# Reading a Charged, Greasy Surface: A Nanobody Against HypA

How does a small protein grip a surface where positively charged arginines sit among greasy side chains? Acids can answer the arginines and hydrophobic groups can cover the grease, but each must land in the right place. The target is the hydrogenase maturation factor HypA from Chloroflexota, a member of a family that helps deliver nickel to hydrogenases. The binder is a nanobody, whose three variable loops (CDR1 to CDR3) do most of the touching. Every structure and outcome here is computed by a prediction model; none has been tested at the bench.

Target sequence: MALARNIIDIAVAAAEKEKADRIIGVNVVVGELRGIIPAQLIFCFGLMSENTLAAGAHLNLETRPLLGRCRTCQEDFAVKDYMYVCPRCEGQDIEIVSGTELRVRDIEVE

Starting nanobody sequence: QVQLVESGGGLVQVGGSLRLSCVVSGSVRIGGFMGWYRQAPGKRREMVADIDFLGNAEYAGSVKGRFTISRDNAKKTSYLQMNNVKPEDTGVYYCRLDAREIYWGQGTQVTVSS

Backbone model:
């Protein structure tokens, strides 16, 4: 899976720059809107990390909820059923402020 | 213990520049999201800028084009270069580290005067 490969490449590059011996954990923030199934990503990571610095490493996923911000009310709300409408004023000028993330946050090495 | 120490705050004239620094000590992890948040009196603390350990930065719309976040991973330091400051930039600026847990600095006051 291309996503698992990308995570591994990022983690290995960072570990090599710090001259680490191996990676024991990789922590990733994943937004709800990405539609990622955590068990599938973790499984693919395990398979694809073999014969790399990340072999045997734990992939930890922190999921971030889909949140919108009404630009009129300046309040955050949970977006449900893809309804981008402010629950307070019914406005449709909505900024997505959480839920689109796909970022490697940190790496644990030895 | 993980500690975050901000410096560089102070008084700056409208249109001027100021550079904030945050030094992280005690962290045992590679990376972490390093960020700057600010809080004006009576308002919520809001995100200003955030940068991952690869150097990819994100900005609040109100500061985009005027502020630049950077980091020096070897020194475990983040920087916020504030250019063309406006009165609405006044507030307490807090350093944030997101490395499995969230850590905050004590804050540094930035005051923009005319």
């Amino acid at each position: 899976m291309a996503l698992a490969r990308n995570i591994i490449d990022i983690a290995v590059a960072a570990a090599e720059k710090e001259k680490a011996d191996r990676i024991i954990g990789v922590n990733v923030v994943v937004g709800e809107l990405r539609g990622i199934i955590p068990a599938q990503l973790i499984f693919c990571f395990g398979l694809m990390s073999e014969n790399t610095l990340a072999a045997g490493a734990h992939l930890n996923l922190e999921t971030r909820p889909l949140l919108g911000r009404c630009r009129t009310c300046q309040e955050d709300f949970a977006v449900k059923d893809y309804m981008y409408v402010c629950p307070r004023c019914e406005g449709q000028d909505i900024e997505i402020v959480s839920g689109t993330e796909l970022r490697v946050r940190d790496i644990e090495v030895e | 213990q993980v500690q975050l120490v901000e410096s560089g705050g102070g008084l700056v004239q409208v249109g001027g520049s100021l550079r904030l620094s945050c030094v992280v000590s005690g962290s045992v992890r590679i990376g972490g999201f390093m960020g700057w948040y600010r809080q004006a009196p009576g308002k919520r603390r809001e995100m200003v800028a955030d940068i991952d350990f690869l150097g990819n930065a994100e900005y609040a719309g109100s500061v985009k084009g005027r502020f630049t976040i950077s980091r020096d991973n070897a020194k475990k330091t983040s920087y916020l270069q504030m250019n063309n400051v406006k009165p609405e930039d006044t507030g307490v600026y807090y350093c944030r580290l997101d490395a499995r847990e969230i850590y905050w600095g004590q804050g540094t006051q930035v005051t923009v005067s005319s």

Residues are numbered sequentially along each chain. On the target, Arg103 to Ile107 form the center of the site, with Arg64 nearby and Ile10, Ala14, Glu18, Val29 and Val109 adding grease and one acid. On the starting binder, Asp50, Glu58 and Asp98 pair with target arginines, while Ile30, Phe33 and Phe53 cover hydrophobic ground. Each candidate below changes the working design, meaning the best one so far.

## I30P, F33P and D98Y

Would a candidate with two CDR1 prolines and a CDR3 tyrosine outcompete the working design? No, plausibly it would lose, so nothing carries forward. Binder Ile30 had packed on target Glu18 and Val109, Phe33 on Val29 and the Arg103–Arg105 stretch, and Asp98 had paired with Arg64 and Arg105. The new residues have no reliable modelled placement. Losing an aromatic ring and an acid together probably hurts, but the three swaps cannot be separated.

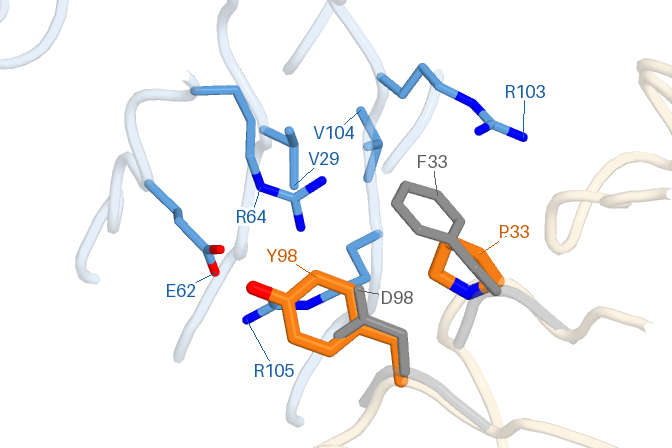
F33P and D98Y laid onto the earlier pose, with old side chains gray, new ones orange and target residues, including Val29, Arg64 and Arg105, blue. Here and below, any dashes link polar atoms that lie close in one sampled model; some don't hold up in repeat predictions, and the text doesn't count them.

## A99L

What happens to affinity when A99L enters CDR3? Predicted affinity falls, and the working design stays. Binder Ala99 makes only slight contact with target Arg105 and Asp106. Where Leu99 would settle is unclear; perhaps its extra bulk is poorly accommodated in this setting.

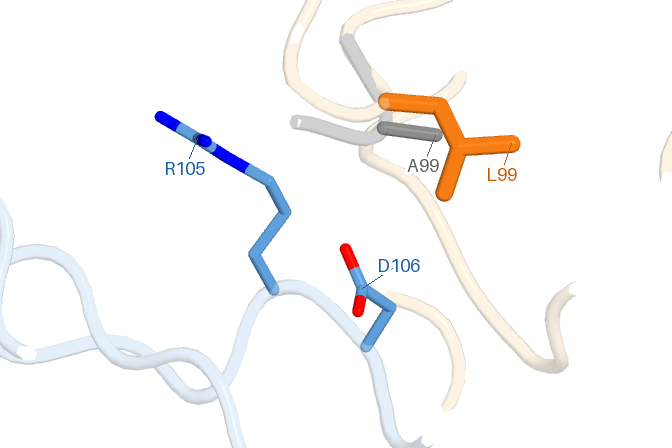
A99L beside target Arg105 and Asp106.

## I30Y

Does I30Y, in CDR1, affect how the binder meets the target? It seems to: predicted binding weakens, and Ile30 stays. That isoleucine packs on target Glu18 and Val109, and its backbone hydrogen-bonds with the backbone of Ile107. The model offers no dependable position for Tyr30, whose larger, more polar side chain may suit this spot less well.

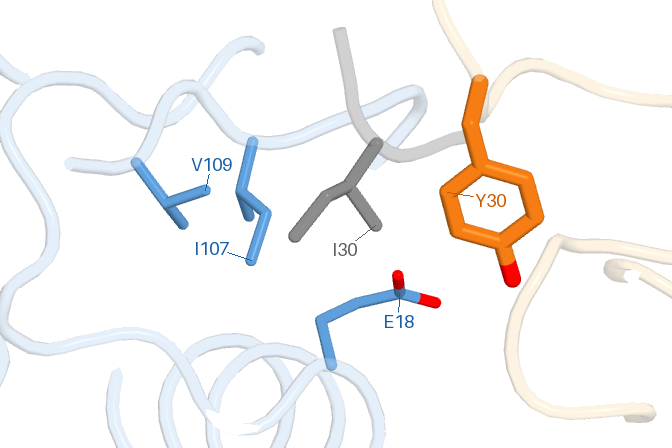
I30Y near target Glu18, Ile107 and Val109.

## D98P

Is the candidate with D98P in CDR3 predicted to bind more strongly? No, it appears to bind far more weakly, and it is set aside. Asp98 forms salt bridges with target Arg64 and Arg105. Proline has no charge to offer either arginine, which likely accounts for much of the loss, though its own pose is uncertain.

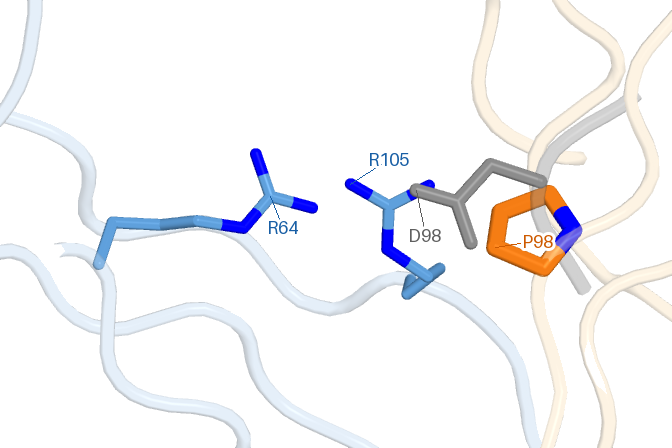
D98P facing target Arg64 and Arg105.

## I30W

Would a tryptophan at position 30 outcompete the working design? Plausibly not; the prediction has it losing, so Ile30 remains. The isoleucine's packing on target Glu18 and Val109 is replaced by an arrangement the model cannot pin down. As with tyrosine, the larger aromatic side chain may be hard to fit here.

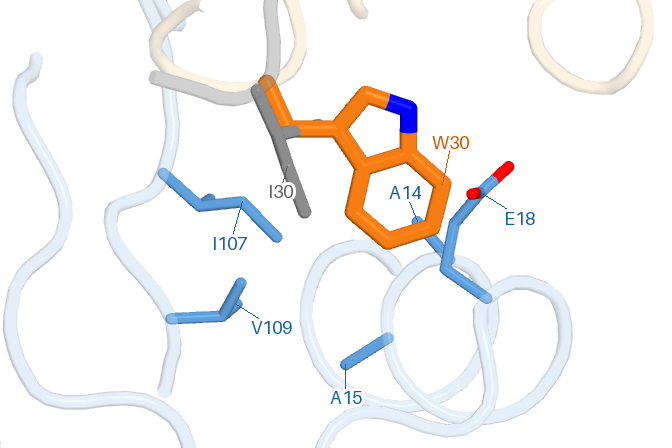
I30W near target Ala14, Glu18, Ile107 and Val109.

## A99R

What does A99R do to affinity? It lowers it, by prediction, and Ala99 is kept. The alanine only grazes target Arg105 and Asp106. No trustworthy contacts emerge for Arg99, but a positive charge placed near Arg105 risks repulsion, and nearby Asp106 apparently does not make up for it.

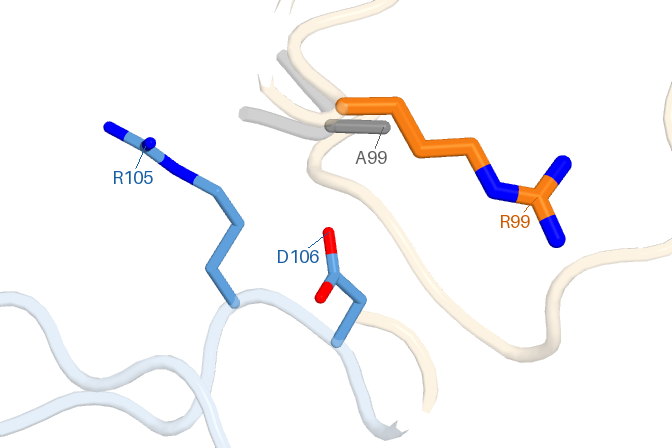
A99R beside target Arg105 and Asp106.

## F53G

Does F53G, in CDR2, change how the binder engages the target? It seems to: predicted binding weakens, and the phenylalanine stays. Phe53 packs on target Ile10, Ala14, Val104, Arg105 and Ile107. Glycine has no side chain with which to cover that surface, a likely reason for the loss, even though the new pose is unresolved.

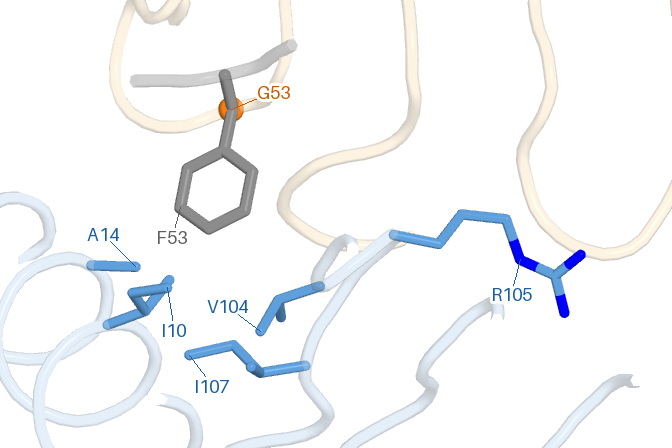
F53G over target Ile10, Ala14, Val104, Arg105 and Ile107.

## G31Y, G32K and D98R

Is this triple candidate predicted to bind more strongly? No, it appears to bind far more weakly, and all three swaps are dropped. Gly31 had touched target Arg105 and Asp106 lightly, Gly32 had shared a backbone-to-backbone hydrogen bond with Arg105, and Asp98 had paired with Arg64 and Arg105. The replacements cannot be placed with confidence. Reversing the charge at 98 toward two arginines is a plausible cause, but the other swaps may contribute.

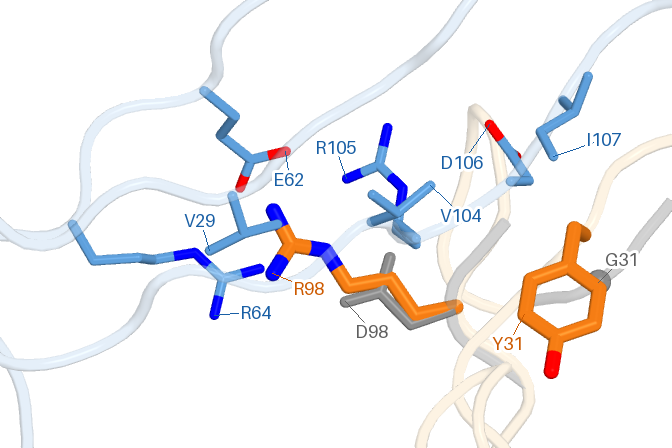
G31Y and D98R laid onto the earlier pose near target Arg64, Arg105 and Asp106.

## I30V, G32Q and F33Q

Would three CDR1 swaps at once outcompete the working design? No, plausibly this candidate would lose by a wide margin, and none is kept. Ile30 and Phe33 had covered target Val109 and Val29 respectively, while Gly32 had held its backbone link to Arg105. How the new loop sits is unknown. Trading aromatic Phe33 for polar glutamine may weaken the packing, though no single swap can be blamed.

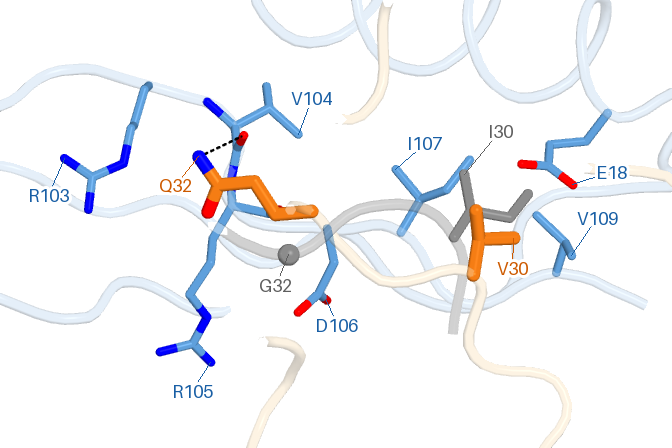
I30V and G32Q near target Glu18, Arg105, Ile107 and Val109.

## E58R

What happens to affinity when E58R replaces a CDR2 acid with a base? Predicted affinity rises, and by a large step, so Arg58 joins the working design. Glu58 had formed a salt bridge with target Arg103; Arg58 packs on that same arginine despite the like charges. Elsewhere, binder Ile30 gains packing on Ala14. These contacts do not really explain so large a gain.

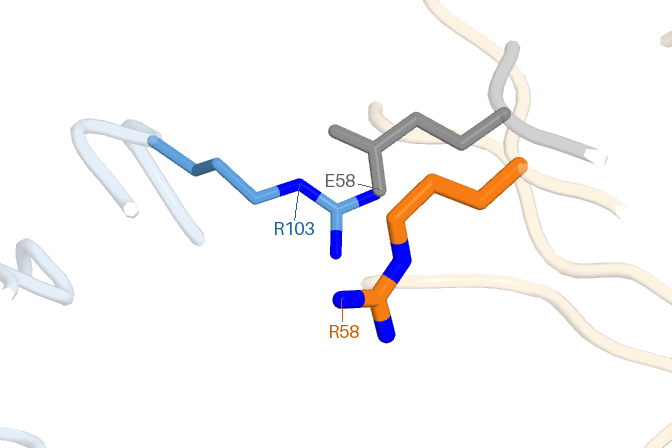
E58R beside target Arg103.

## G32K, D50W and R58H

Does this trio affect how the binder holds the target? It seems to: predicted binding weakens greatly, and Gly32, Asp50 and Arg58 all stay. Gly32 had its backbone bond with target Arg105, Asp50 its salt bridge with Arg103, and Arg58 its packing on Arg103. The model gives no firm view of the replacements. Loss of the acid at 50 may matter, but the trio does not isolate it.

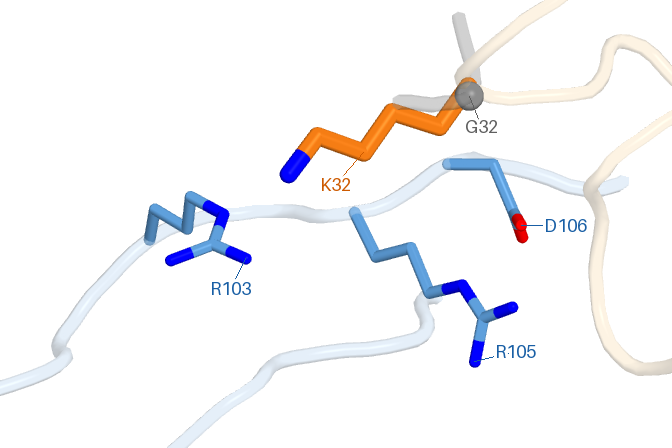
G32K near target Arg103, Arg105 and Asp106.

## A99L, now alongside Arg58

Is A99L predicted to bind more strongly in the updated design? No, it appears to bind far more weakly, and Ala99 remains. The alanine still only brushes target Arg105 and Asp106, and Leu99 again lacks a settled pose. Added bulk may still be the difficulty, but the contacts cannot confirm it.

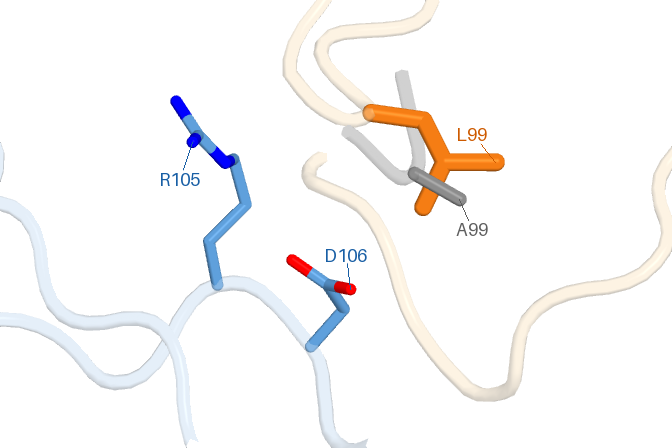
A99L near target Arg105 and Asp106 in the design carrying Arg58.

## D50G

Would removing the CDR2 acid at 50 outcompete the working design? No, plausibly it would lose heavily, so Asp50 stays. This single swap removes the side chain that pairs with target Arg103. Losing that charge is the likeliest reason, although Gly50 has no confidently modelled arrangement.

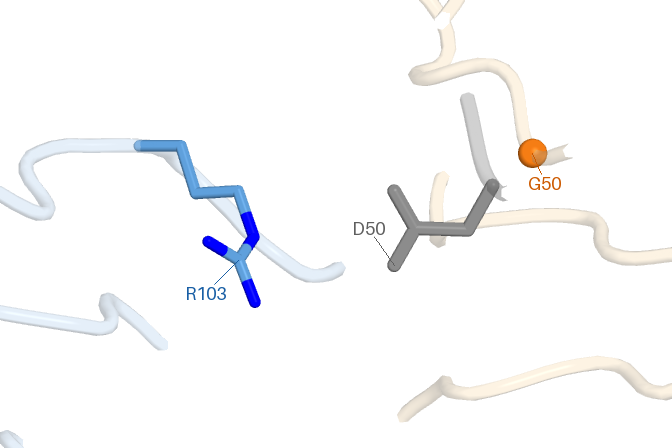
D50G facing target Arg103.

## F33Y

What happens to affinity when F33Y adds one hydroxyl to a CDR1 ring? Predicted affinity falls far, and Phe33 is retained. The phenylalanine packs on target Val29, Arg103 and Arg105. Tyr33 remains aromatic but is more polar, which may not suit this packed spot; its uncertain pose leaves that open.

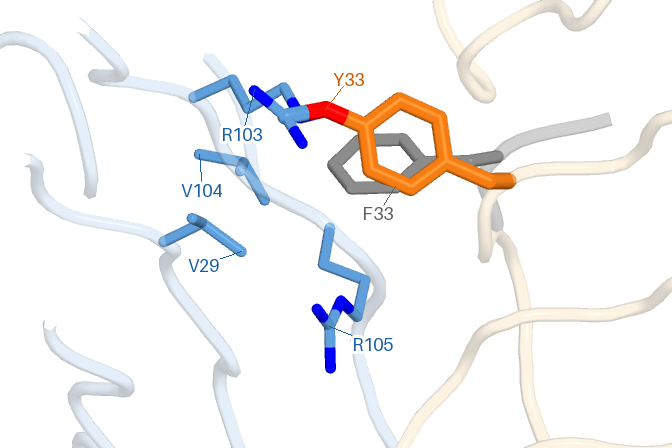
F33Y near target Val29, Arg103, Val104 and Arg105.

## D52S

Does D52S, in CDR2, affect binding? It seems to: predicted binding weakens, and Asp52 stays. Both Asp52 and Ser52 touch target Arg103 and Val104 only lightly, while Ile30 loses its packing on Ala14. Serine also lacks the negative charge that may favor a place near Arg103.

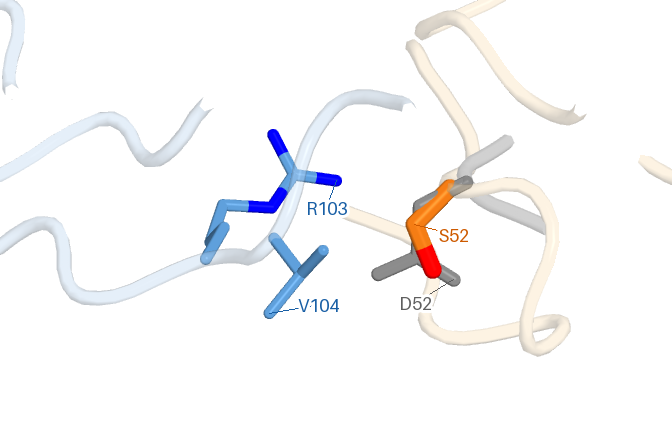
D52S beside target Arg103 and Val104.

## G31Q

Is G31Q, in CDR1, predicted to bind more strongly? Yes, it appears to, and Gln31 is carried forward. Where Gly31 made slight contact, Gln31's side chain hydrogen-bonds to target Glu18 and to the backbone of Ile107, and packs on Asp106. Binder Glu46 also gains a salt bridge with Arg69, Phe53 packs on Asp106, and Gly61's backbone bonds to Glu95. In exchange, Ile30 loses its contacts with Ala14, Glu18 and Ile107. The new polar side chain probably helps by meeting polar partners that glycine could not.

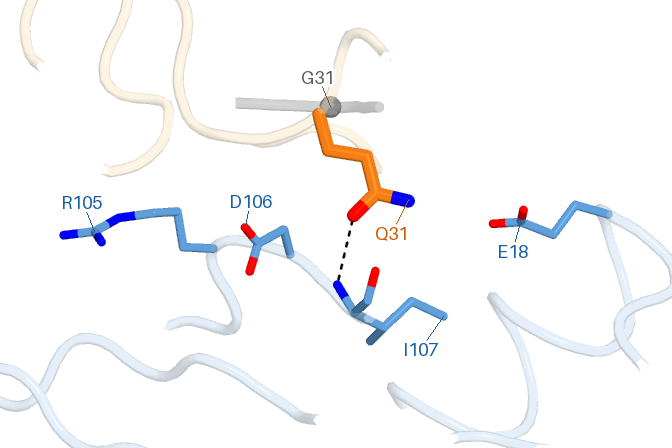
G31Q near target Glu18, Arg105, Asp106 and Ile107, with the old binder laid onto the new pose.

## I30T, D98E and A99L

Would this triple candidate outcompete the working design? Yes, plausibly it would, and all three swaps are adopted. Position 30 has no steady target contact before or after. Glu98 keeps the salt bridge with target Arg64 and packs on Arg105, though it sits near like-charged Glu62. Leu99's backbone hydrogen-bonds to Arg105, and Leu54 packs on Ile10. Phe53 loses Asp106, and binder Arg100 loses its salt bridge with Glu108. Keeping an acid at 98 probably helps preserve the grip, but the gain belongs to the set.

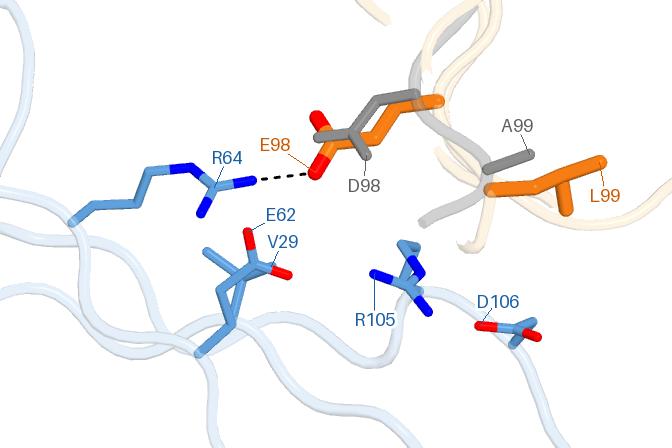
D98E and A99L near target Glu62, Arg64, Arg105 and Asp106.

## D52Q

What happens to affinity when D52Q enters CDR2? Predicted affinity falls, so Asp52 stays. Yet Gln52's side chain gains a hydrogen bond to the backbone of target Val104, and Asn56's backbone gains one to Arg103. As with serine, the missing negative charge near Arg103 may outweigh what is gained.

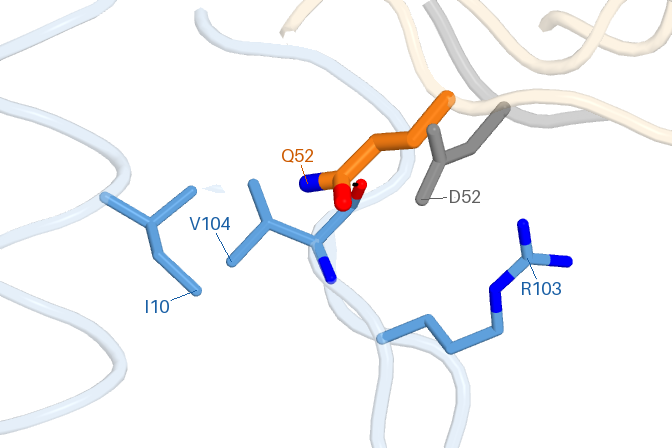
D52Q near target Ile10, Arg103 and Val104.

## The design that emerges

The best design carries I30T, G31Q, E58R, D98E and A99L, and is predicted to bind far more strongly than the start.

Final nanobody sequence: QVQLVESGGGLVQVGGSLRLSCVVSGSVRTQGFMGWYRQAPGKRREMVADIDFLGNARYAGSVKGRFTISRDNAKKTSYLQMNNVKPEDTGVYYCRLELREIYWGQGTQVTVSS

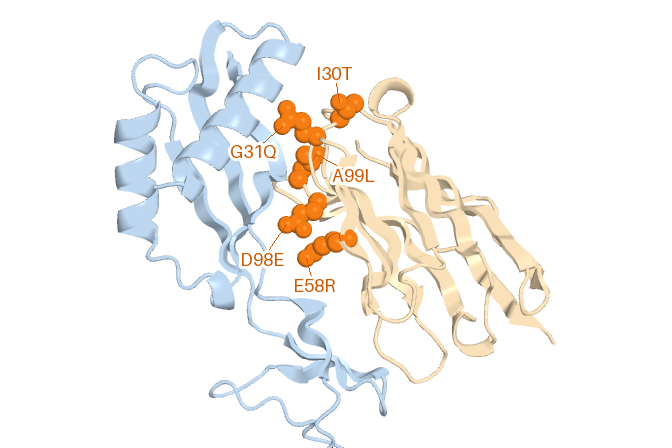
The whole final complex, with the target pale blue, the binder pale orange and the side chains that differ from the start as orange spheres.

## What this target wants from a binder

The predictions favor acids facing the target's arginines. Asp50 pairs with Arg103, and its loss alone is costly. Position 98 also favors an acid: proline alone fares far worse, while glutamate is accepted within a winning set. Asp52 does better than serine or glutamine, despite its light contact.

Aromatic packing matters too. Phe33 covers Val29 and the Arg103–Arg105 stretch, and even tyrosine is disfavored there. Phe53 covers Ala14, Val104 and Arg105, and glycine is a poor substitute. Leu54 adds a greasy contact with Ile10.

Around Glu18, a polar side chain at 31 is favored, with Arg29 forming a salt bridge to the same acid in the final model. Gly32 keeps its backbone bond to Arg105; larger residues there appear only in losing combinations, so the case against them is suggestive.

Some positions depend on context. Large aromatics at 30 are disfavored while isoleucine packs on the target, but threonine is tolerated once Gln31 is present. Leu99 loses twice alone and succeeds only in company. Arg58 is strongly favored despite sitting near Arg103; in the final model it also pairs with target Glu101, which may help. The broad advice is to keep the acids and aromatics that already work, avoid placing positive charge at 98 or 99, and retest a failed swap when its surroundings change.